Mutating a nanobody against an ACT domain-containing protein from Steroidobacteraceae

This site poses a problem of mixed chemistry. Its strands expose valine, leucine, alanine and tyrosine, while the neighboring loops and helices present acidic side chains, some basic ones and stretches of backbone. A binder has to cover the greasy surface and make up for any water it displaces from the polar groups. The target is an ACT domain-containing protein from Steroidobacteraceae, possibly a single domain of it, and the binder is a 123-residue nanobody.

Target sequence: MQVGNAAALRLKAVVEADPGALVRVLQFFQARNLIPRSVASERLGDEYLQIQIELDPTELADDGFRIVVSKINELPIVLAAVACD

Starting nanobody: QVQLQESGGGLVQAGDSLRLSCAASGRSISSYFMGWFRQAPGKEREFVAASGDFTFLADSVKGRFTISRNNAKNTVYLQMNSLKPEDTAVYYCVALERRGRGSFPSGDRERYWGQGTQVTVSS

The predicted pose of the binder on its target:
Amino acid sequence: MQVGNAAALRLKAVVEADPGALVRVLQFFQARNLIPRSVASERLGDEYLQIQIELDPTELADDGFRIVVSKINELPIVLAAVACD
Amino acid sequence: QVQLQESGGGLVQAGDSLRLSCAASGRSISSYFMGWFRQAPGKEREFVAASGDFTFLADSVKGRFTISRNNAKNTVYLQMNSLKPEDTAVYYCVALERRGRGSFPSGDRERYWGQGTQVTVSS
Repeated sequence: MQVGNAAALRLKAVVEADPGALVRVLQFFQARNLIPRSVASERLGDEYLQIQIELDPTELADDGFRIVVSKINELPIVLAAVACD
Repeated sequence: QVQLQESGGGLVQAGDSLRLSCAASGRSISSYFMGWFRQAPGKEREFVAASGDFTFLADSVKGRFTISRNNAKNTVYLQMNSLKPEDTAVYYCVALERRGRGSFPSGDRERYWGQGTQVTVSS
């Protein structure tokens, strides 16, 4: 999916609630030399975390955001990740 | 370990509907977070829909696709309405083991994938 809004690129990831889950998601961005504009985590029920991430489009090459969303879905801890907006 | 087999793909026209099925064997789907991914030619595999305690849909398919499950038949379904050429892809069923808190420090959970079923939408 190509995001047409250059102001911000947003994704939402759902992971099982585990003390290490947020750290592993953040390590994904560290490995790609990306500094998210914002990261917000909240419990979704008793068993899940919902993690919302805004990225800066100036840090990504052409299909970079689509690739990021695809690759974050491949993380073993991630149940689902979707582009927002 | 769970084994997954997709069916129901095919060639359809834009605006048509298809229903994909994912039959599971070896384990009950109630033990898994079940979902669908798709991969278009030349693109990365992308998330489509998932069903667990909650239902999650990619924004690109909201309002058009519905995921459901029948525990008695050990089967997950993806109902795809108002199909568009950009929905053309191989659709994969996936099962992700559900685990309780504290399970991840010892290792990552396994993902189990089906073989895929081709959906082609012509205009």

All structures and effects on binding described here are computed, and none is measured. Numbering is sequential along each chain and follows no antibody scheme. Residues belong to the binder unless marked as the target's, and CDR1 to CDR3 are its variable loops. Each round mutates the best design so far and is compared with it.

Round 1. Swapping in L57V/R111M gives a binder predicted to be weaker than the starting design. L57, in CDR2, only grazes target V82, whereas R111, in CDR3, hydrogen-bonds to the backbone of target N73, L75 and V78. Methionine cannot donate such bonds, which may explain the loss. However, the variant has no reliable pose, and the two mutations cannot be separated. Both are dropped.

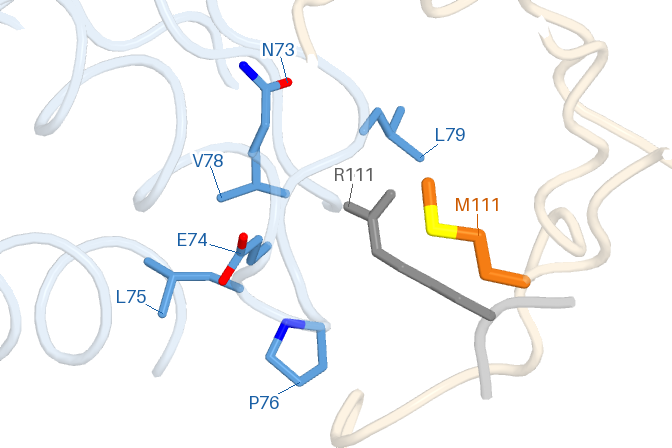
R111M near target N73, L75 and V78, with the old side chain in gray, the new one in orange and the target's residues in blue. Throughout, dashed lines are the polar contacts of just the one model drawn; some don't hold up in repeat predictions, and the text doesn't count them.

Round 2. D108E/R109I/R111W is predicted to bind more loosely than the starting design. In that design's CDR3, D108 forms a salt bridge with target R24 and rests on target P76, R109 pairs with target E16, and R111 holds the target backbone. Glutamate keeps the negative charge, but isoleucine and tryptophan remove both positive ones. Lost polar contacts are a plausible cause, although the variant's placement is too uncertain to show this. The starting design is kept.

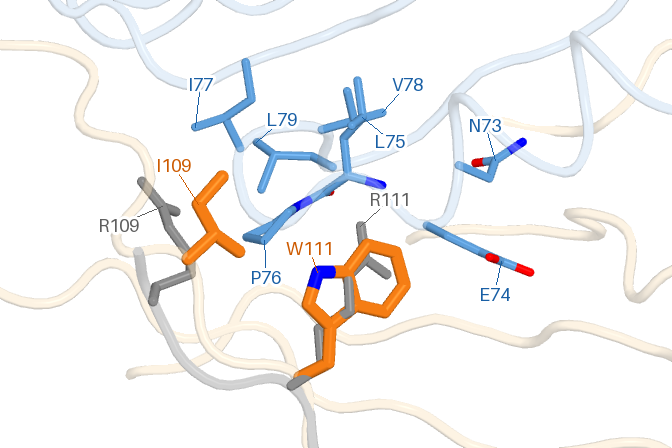
R111W and R109I, with the variant laid onto the earlier design's pose, shown with target N73, L75, P76 and V78.

Round 3. The affinity of F33G/R101Y is estimated to be lower than that of the starting design. F33, in CDR1, lies against target L79, and R101, in CDR3, makes only marginal contact with target A17. Glycine has no side chain to cover the leucine, so lost packing is one possible reason. With no dependable pose, the tyrosine's part is unknown, and neither mutation is retained.

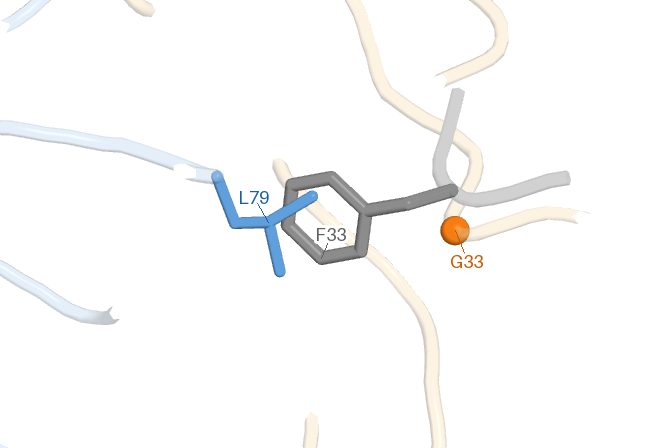
F33G beside target L79.

Round 4. For F56Y/D59Y, predicted binding deteriorates relative to the starting design. In CDR2, F56 packs against target V14 and L44, while D59 hydrogen-bonds to the backbone of target D85. The mutations add a hydroxyl beside nonpolar side chains and replace a small acid with a large ring. Either could be costly, but the variant cannot be placed with confidence, and it is discarded.

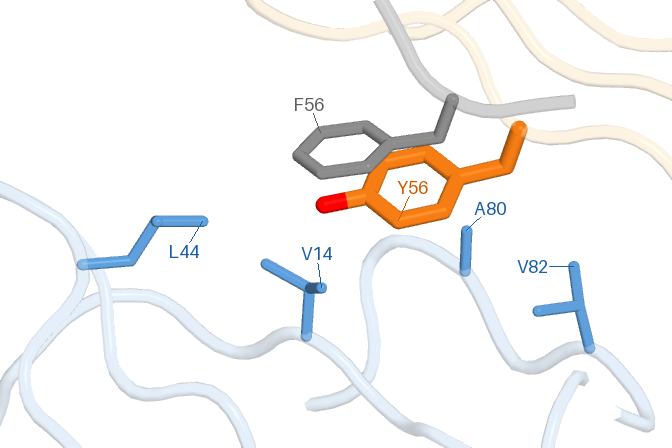
F56Y with target V14, L44, A80 and V82.

Round 5. G52L is predicted to reinforce the interaction greatly. G52, in CDR2, has no stable contact with the target, whereas leucine reaches target V14, Y48 and L79. It probably fills a gap over the hydrophobic strands and shields them from water. Elsewhere, F56 gains contact with target V82 and R109 bonds to the backbone of target P76, while D108 loses its salt bridge to target R24. This single mutation is carried forward as the best design so far.

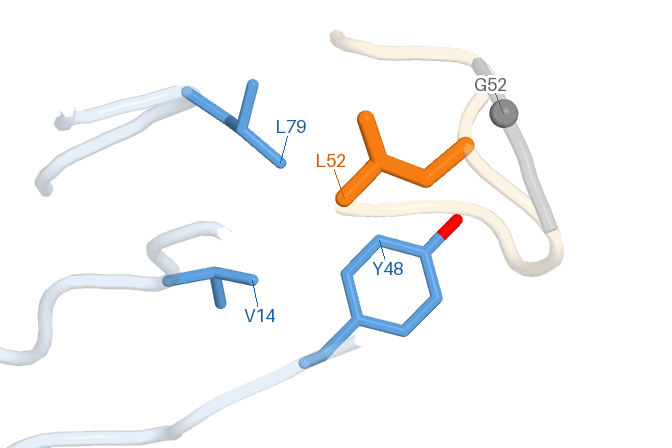
G52L with target V14, Y48 and L79.

Round 6. With F33H/L52A, the modelled binder appears to hold the target much less tightly. F33 packs against target E16, Y48 and L79; histidine keeps these contacts and adds hydrogen bonds to the glutamate and tyrosine. Alanine at 52 still touches target Y48 but no longer reaches target V14 or L79. D53 also loses its hydrogen bonds to target Y48, although A50 now meets target L79. Shortening residue 52 probably reopens the gap, and the G52L design stays.

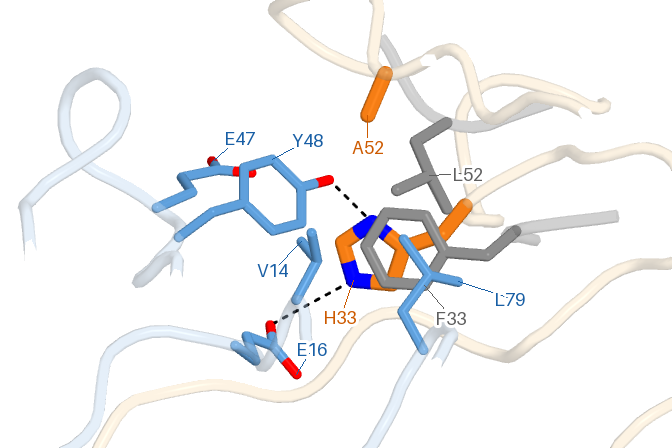
F33H and L52A with target V14, E16, Y48 and L79.

Round 7. Introducing F33H/L57Y yields a binder predicted to be stronger than the best design so far. H33 retains packing on target Y48 and L79 and hydrogen-bonds to target E16, so a polar ring appears to suit this border between greasy and acidic surface. Y57, like the leucine before it, only brushes target V82. L52 loses contact with target V14, D59 loses its bond to target D85, and R101 comes near the like-charged target R43. Neither mutation can be credited alone, but the result points to L52A as the likelier liability in round 6. Both are carried forward.

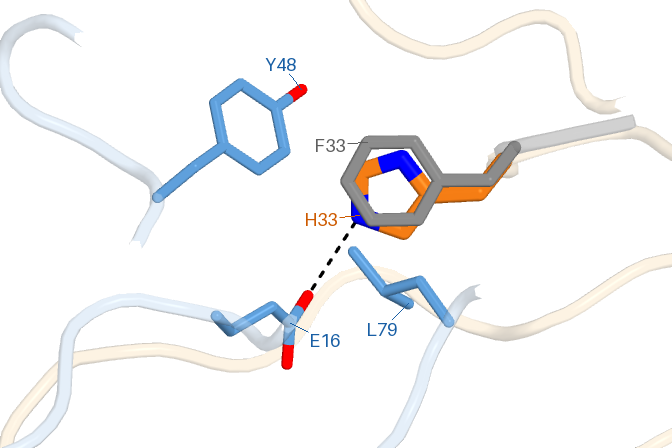
F33H with target E16, Y48 and L79.

Round 8. F56W is expected to bind more loosely than the best design so far. F56 now lies against target K12, V14, A80 and V82, and tryptophan keeps all of these while adding target A13. The contacts therefore do not explain the decline. The larger ring may fit this patch less comfortably, and phenylalanine is retained.

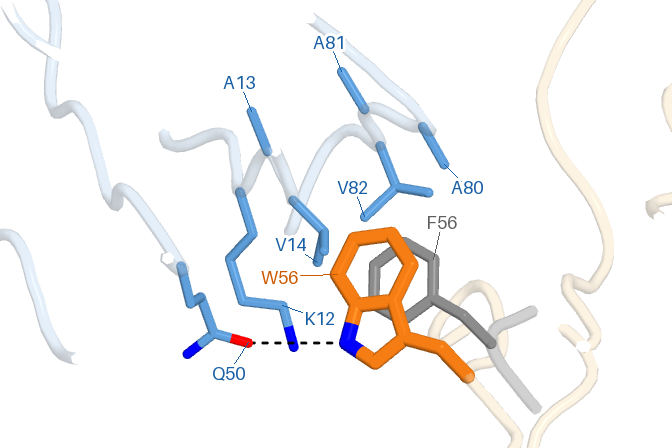
F56W with target K12, A13, V14, A80 and V82.

Round 9. The estimated affinity of R98N is far lower than that of the best design so far. Here R98, in CDR3, only skims target E16 and Y48, and asparagine skims the glutamate alone. The larger changes lie elsewhere: R45 loses its backbone bond to target S70, R99 loses its backbone bond to target E16, and R101 leaves target P19, while R109 gains packing on target E16. R98 forms a salt bridge with target E47 in the starting design, so its charge may help seat CDR3 against this acidic edge. The arginine stays.

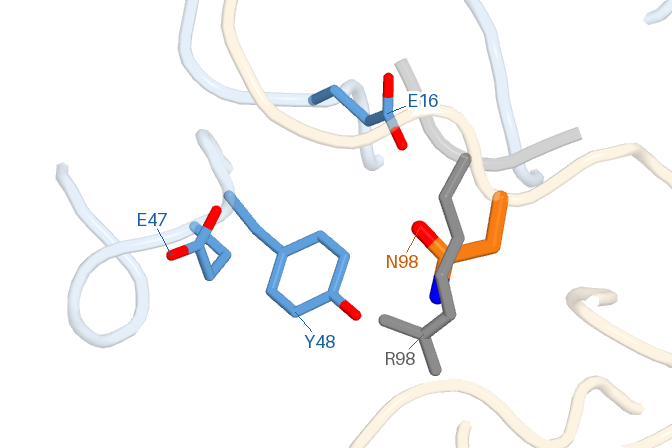
R98N with target E16, E47 and Y48.

Round 10. With R98Y/F104V, computed binding declines relative to the best design so far. Y98 makes the same light contacts as arginine with target E16 and Y48, but carries no charge. Further along CDR3, F104 rests on target G20, whereas valine finds no steady partner. R101 again leaves target P19, and G102 loses its backbone bond to target D18. The result is consistent with a need for charge at 98, though the loss of the ring at 104 could also contribute. Neither mutation is kept.

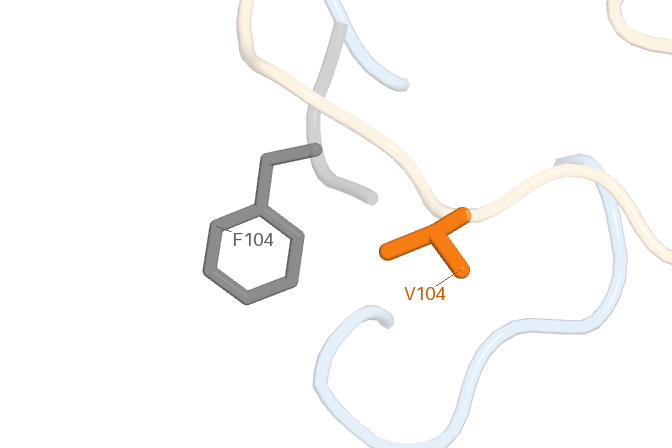
F104V, with the old binder laid onto the new pose and no target residue close enough to be drawn.

Round 11. L52I is predicted to leave the interaction essentially undisturbed. Isoleucine covers target Y48 and L79 as leucine does. D59 regains its bond to the backbone of target D85, and D53 loses its backbone bond to target Y48. Position 52 thus seems to need enough aliphatic bulk, with some freedom in branching. Leucine remains in place.

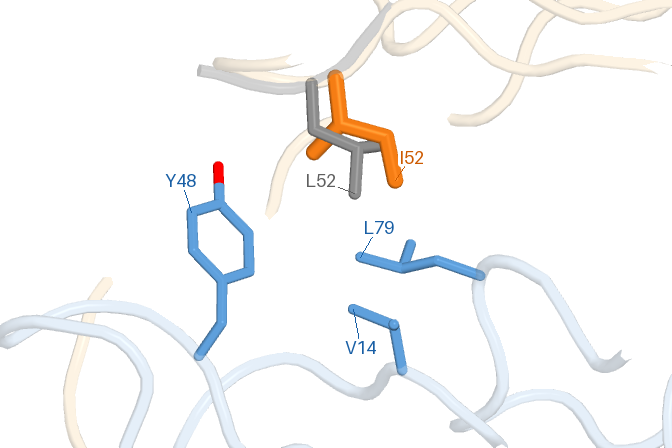
L52I with target V14, Y48 and L79.

Round 12. With F56I/D59R/L96K, the binder is predicted to grip the target much more tightly. I56 keeps the packing on target V14, A80 and V82 and gives up target K12. D59 sits close to the like-charged target D85; arginine turns this into a salt bridge, packs on target A83 and bonds to the backbone of target C84. In CDR3, K96 trades leucine's packing on target L79 for a hydrogen bond to the backbone of target P76.

The pose also shifts. Framework E44 leaves target S70 to pair with target K71, F47 meets target N73, and R99 bonds to the backbone of target A17, while R101 moves away from target P19 and R43. Replacing repulsion with attraction at 59 is an appealing explanation, but no variant isolates it. All three mutations are carried forward.

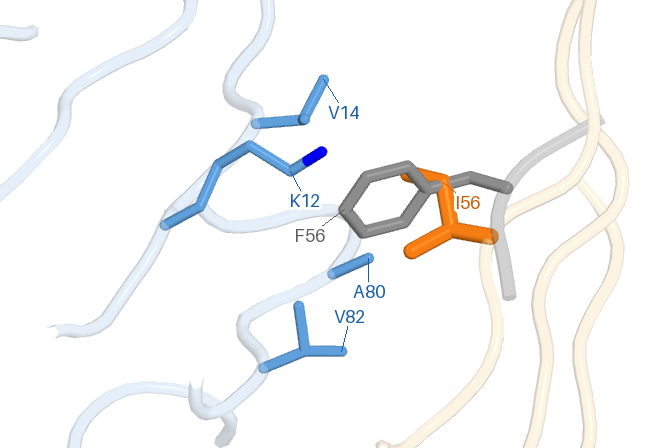
F56I with target K12, V14, A80 and V82.

Round 13. Swapping in D108W leaves predicted binding about equal to that of the best design so far. Neither aspartate nor tryptophan holds a steady target contact in this pose, and S106 loses its hydrogen bond to target D18 with little apparent cost. A large hydrophobic side chain seems to add nothing where it has no surface to settle on. The mutation is not adopted.

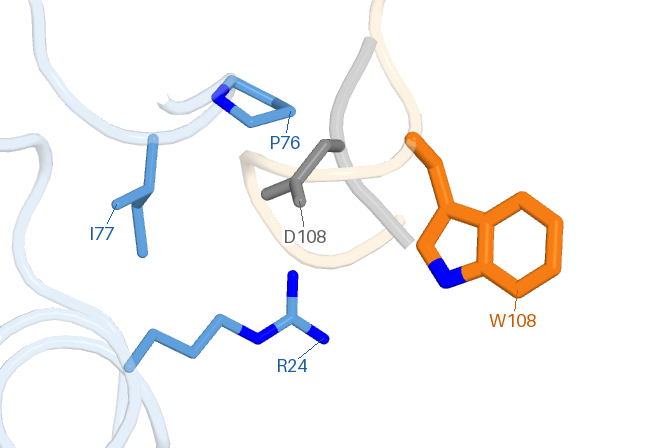
D108W with target R24, P76 and I77.

Round 14. D53R/R111T is predicted to bind far more loosely than the best design so far. D53 packs on and hydrogen-bonds to target Y48, but lies near the like-charged target E47. R53 forms a salt bridge with that glutamate and keeps the packing and backbone bond to the tyrosine, losing the side-chain bond. T111 loses all of the arginine's bonds to target N73, L75 and V78. The pose shifts, and R99 releases target A17. As in rounds 1 and 2, removing R111 is the leading suspect, although it is never mutated alone. Both mutations are dropped.

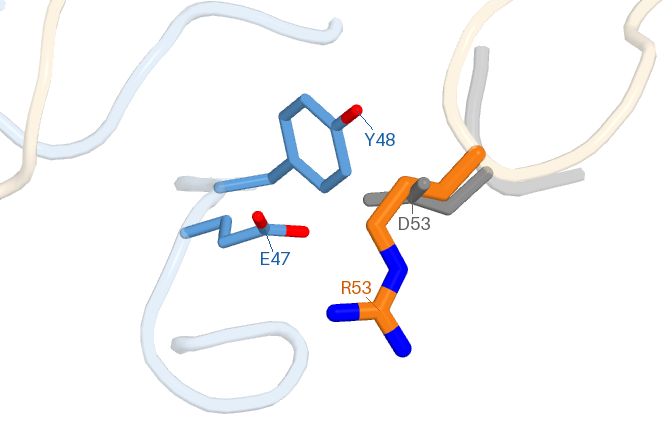
D53R with target E47 and Y48.

Round 15. For I56L/P105A/G107N, affinity is estimated to be far lower than that of the best design so far. I56 sits on target V14, A80 and V82. In CDR3, P105 lightly touches target D18 and R24, and G107 only the latter. Proline and glycine often set the shape of a loop, so replacing them may disturb CDR3, and leucine may also fit differently at 56. No trustworthy pose emerges to distinguish these possibilities, and the variant is set aside.

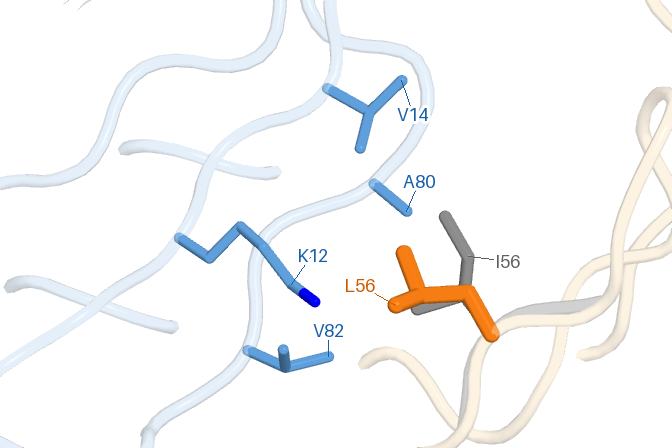
I56L with target K12, V14, A80 and V82.

Round 16. Under S106D/D108Q, predicted binding persists nearly unchanged. D106 loses the serine's hydrogen bond to target D18, while Q108 gains packing on target P76 that aspartate lacks. F104 also loses contact with target P19. These changes may offset one another or, as round 13 suggests, both positions may matter little. The round 12 design is kept.

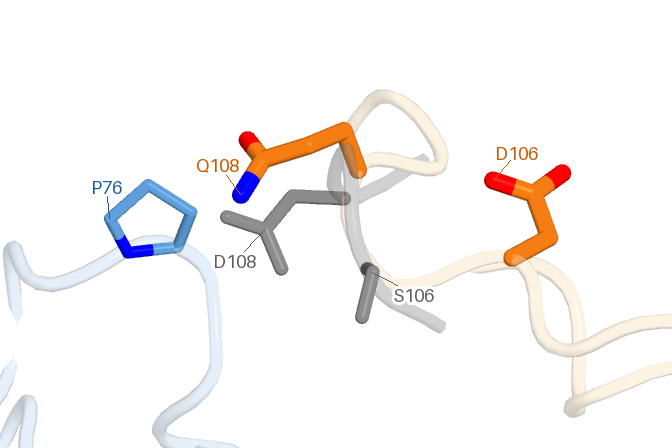
S106D and D108Q near target P76, with the old binder laid onto the new pose.

Round 17. With L52G/K96I/F104L, the modelled binder appears to attach much less tightly. G52 gives up the packing on target Y48 and L79. I96 exchanges the lysine's bond to target P76 for contact with target L79, and L104 loses the ring's packing on target D18 and P19. D53 also loses its backbone bond to target Y48, and R98 its salt bridge to target E47. Given round 5, reverting to glycine probably accounts for much of the decline, though the other mutations may add to it. None is kept.

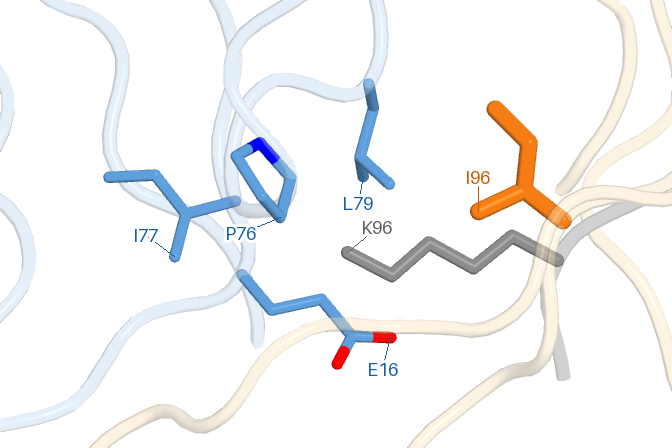
K96I with target E16, P76, I77 and L79.

The best design overall is that of round 12, which carries F33H/G52L/F56I/L57Y/D59R/L96K. Its interface is modelled with confidence, and it is predicted to bind far better than the starting nanobody.

Final sequence: QVQLQESGGGLVQAGDSLRLSCAASGRSISSYHMGWFRQAPGKEREFVAASLDFTIYARSVKGRFTISRNNAKNTVYLQMNSLKPEDTAVYYCVAKERRGRGSFPSGDRERYWGQGTQVTVSS

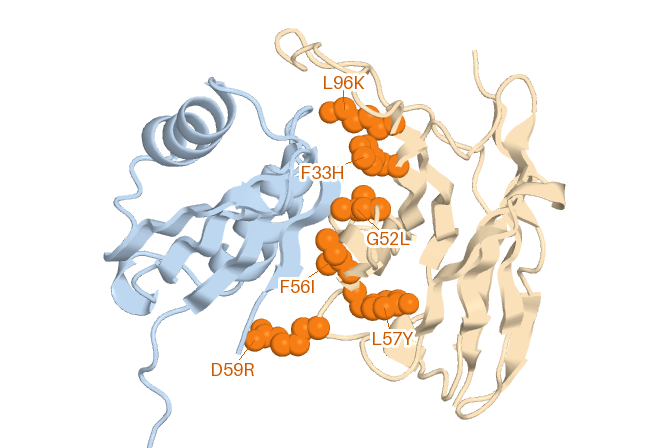
The whole final complex, with the target in pale blue, the binder in pale orange and the side chains that differ from the start as orange spheres.

The predictions favor a binder that covers this target's hydrophobic strands with well-fitted side chains. The clearest evidence is for leucine or isoleucine at 52, over target Y48 and L79. Around it, the best design places F54 on target L44 and Y48, I56 on target V14, A80 and V82, and framework F37 and F47 against target N73. H33 combines ring packing with hydrogen bonds to target E16 and E47.

At the rim, the predictions favor positive charges and hydrogen-bond donors: R98 facing target E47, R109 facing target E16, R59 facing target D85, and K96 and R111 reaching the backbone between target N73 and V78. Of these, only R98 is tested alone. Positions 106 and 108 appear tolerant. The predictions argue against glycine or alanine at 52, tryptophan at 56 and neutral residues at 98. Less directly, they argue against replacing R111, removing the ring at 33 or 104, or altering P105 and G107.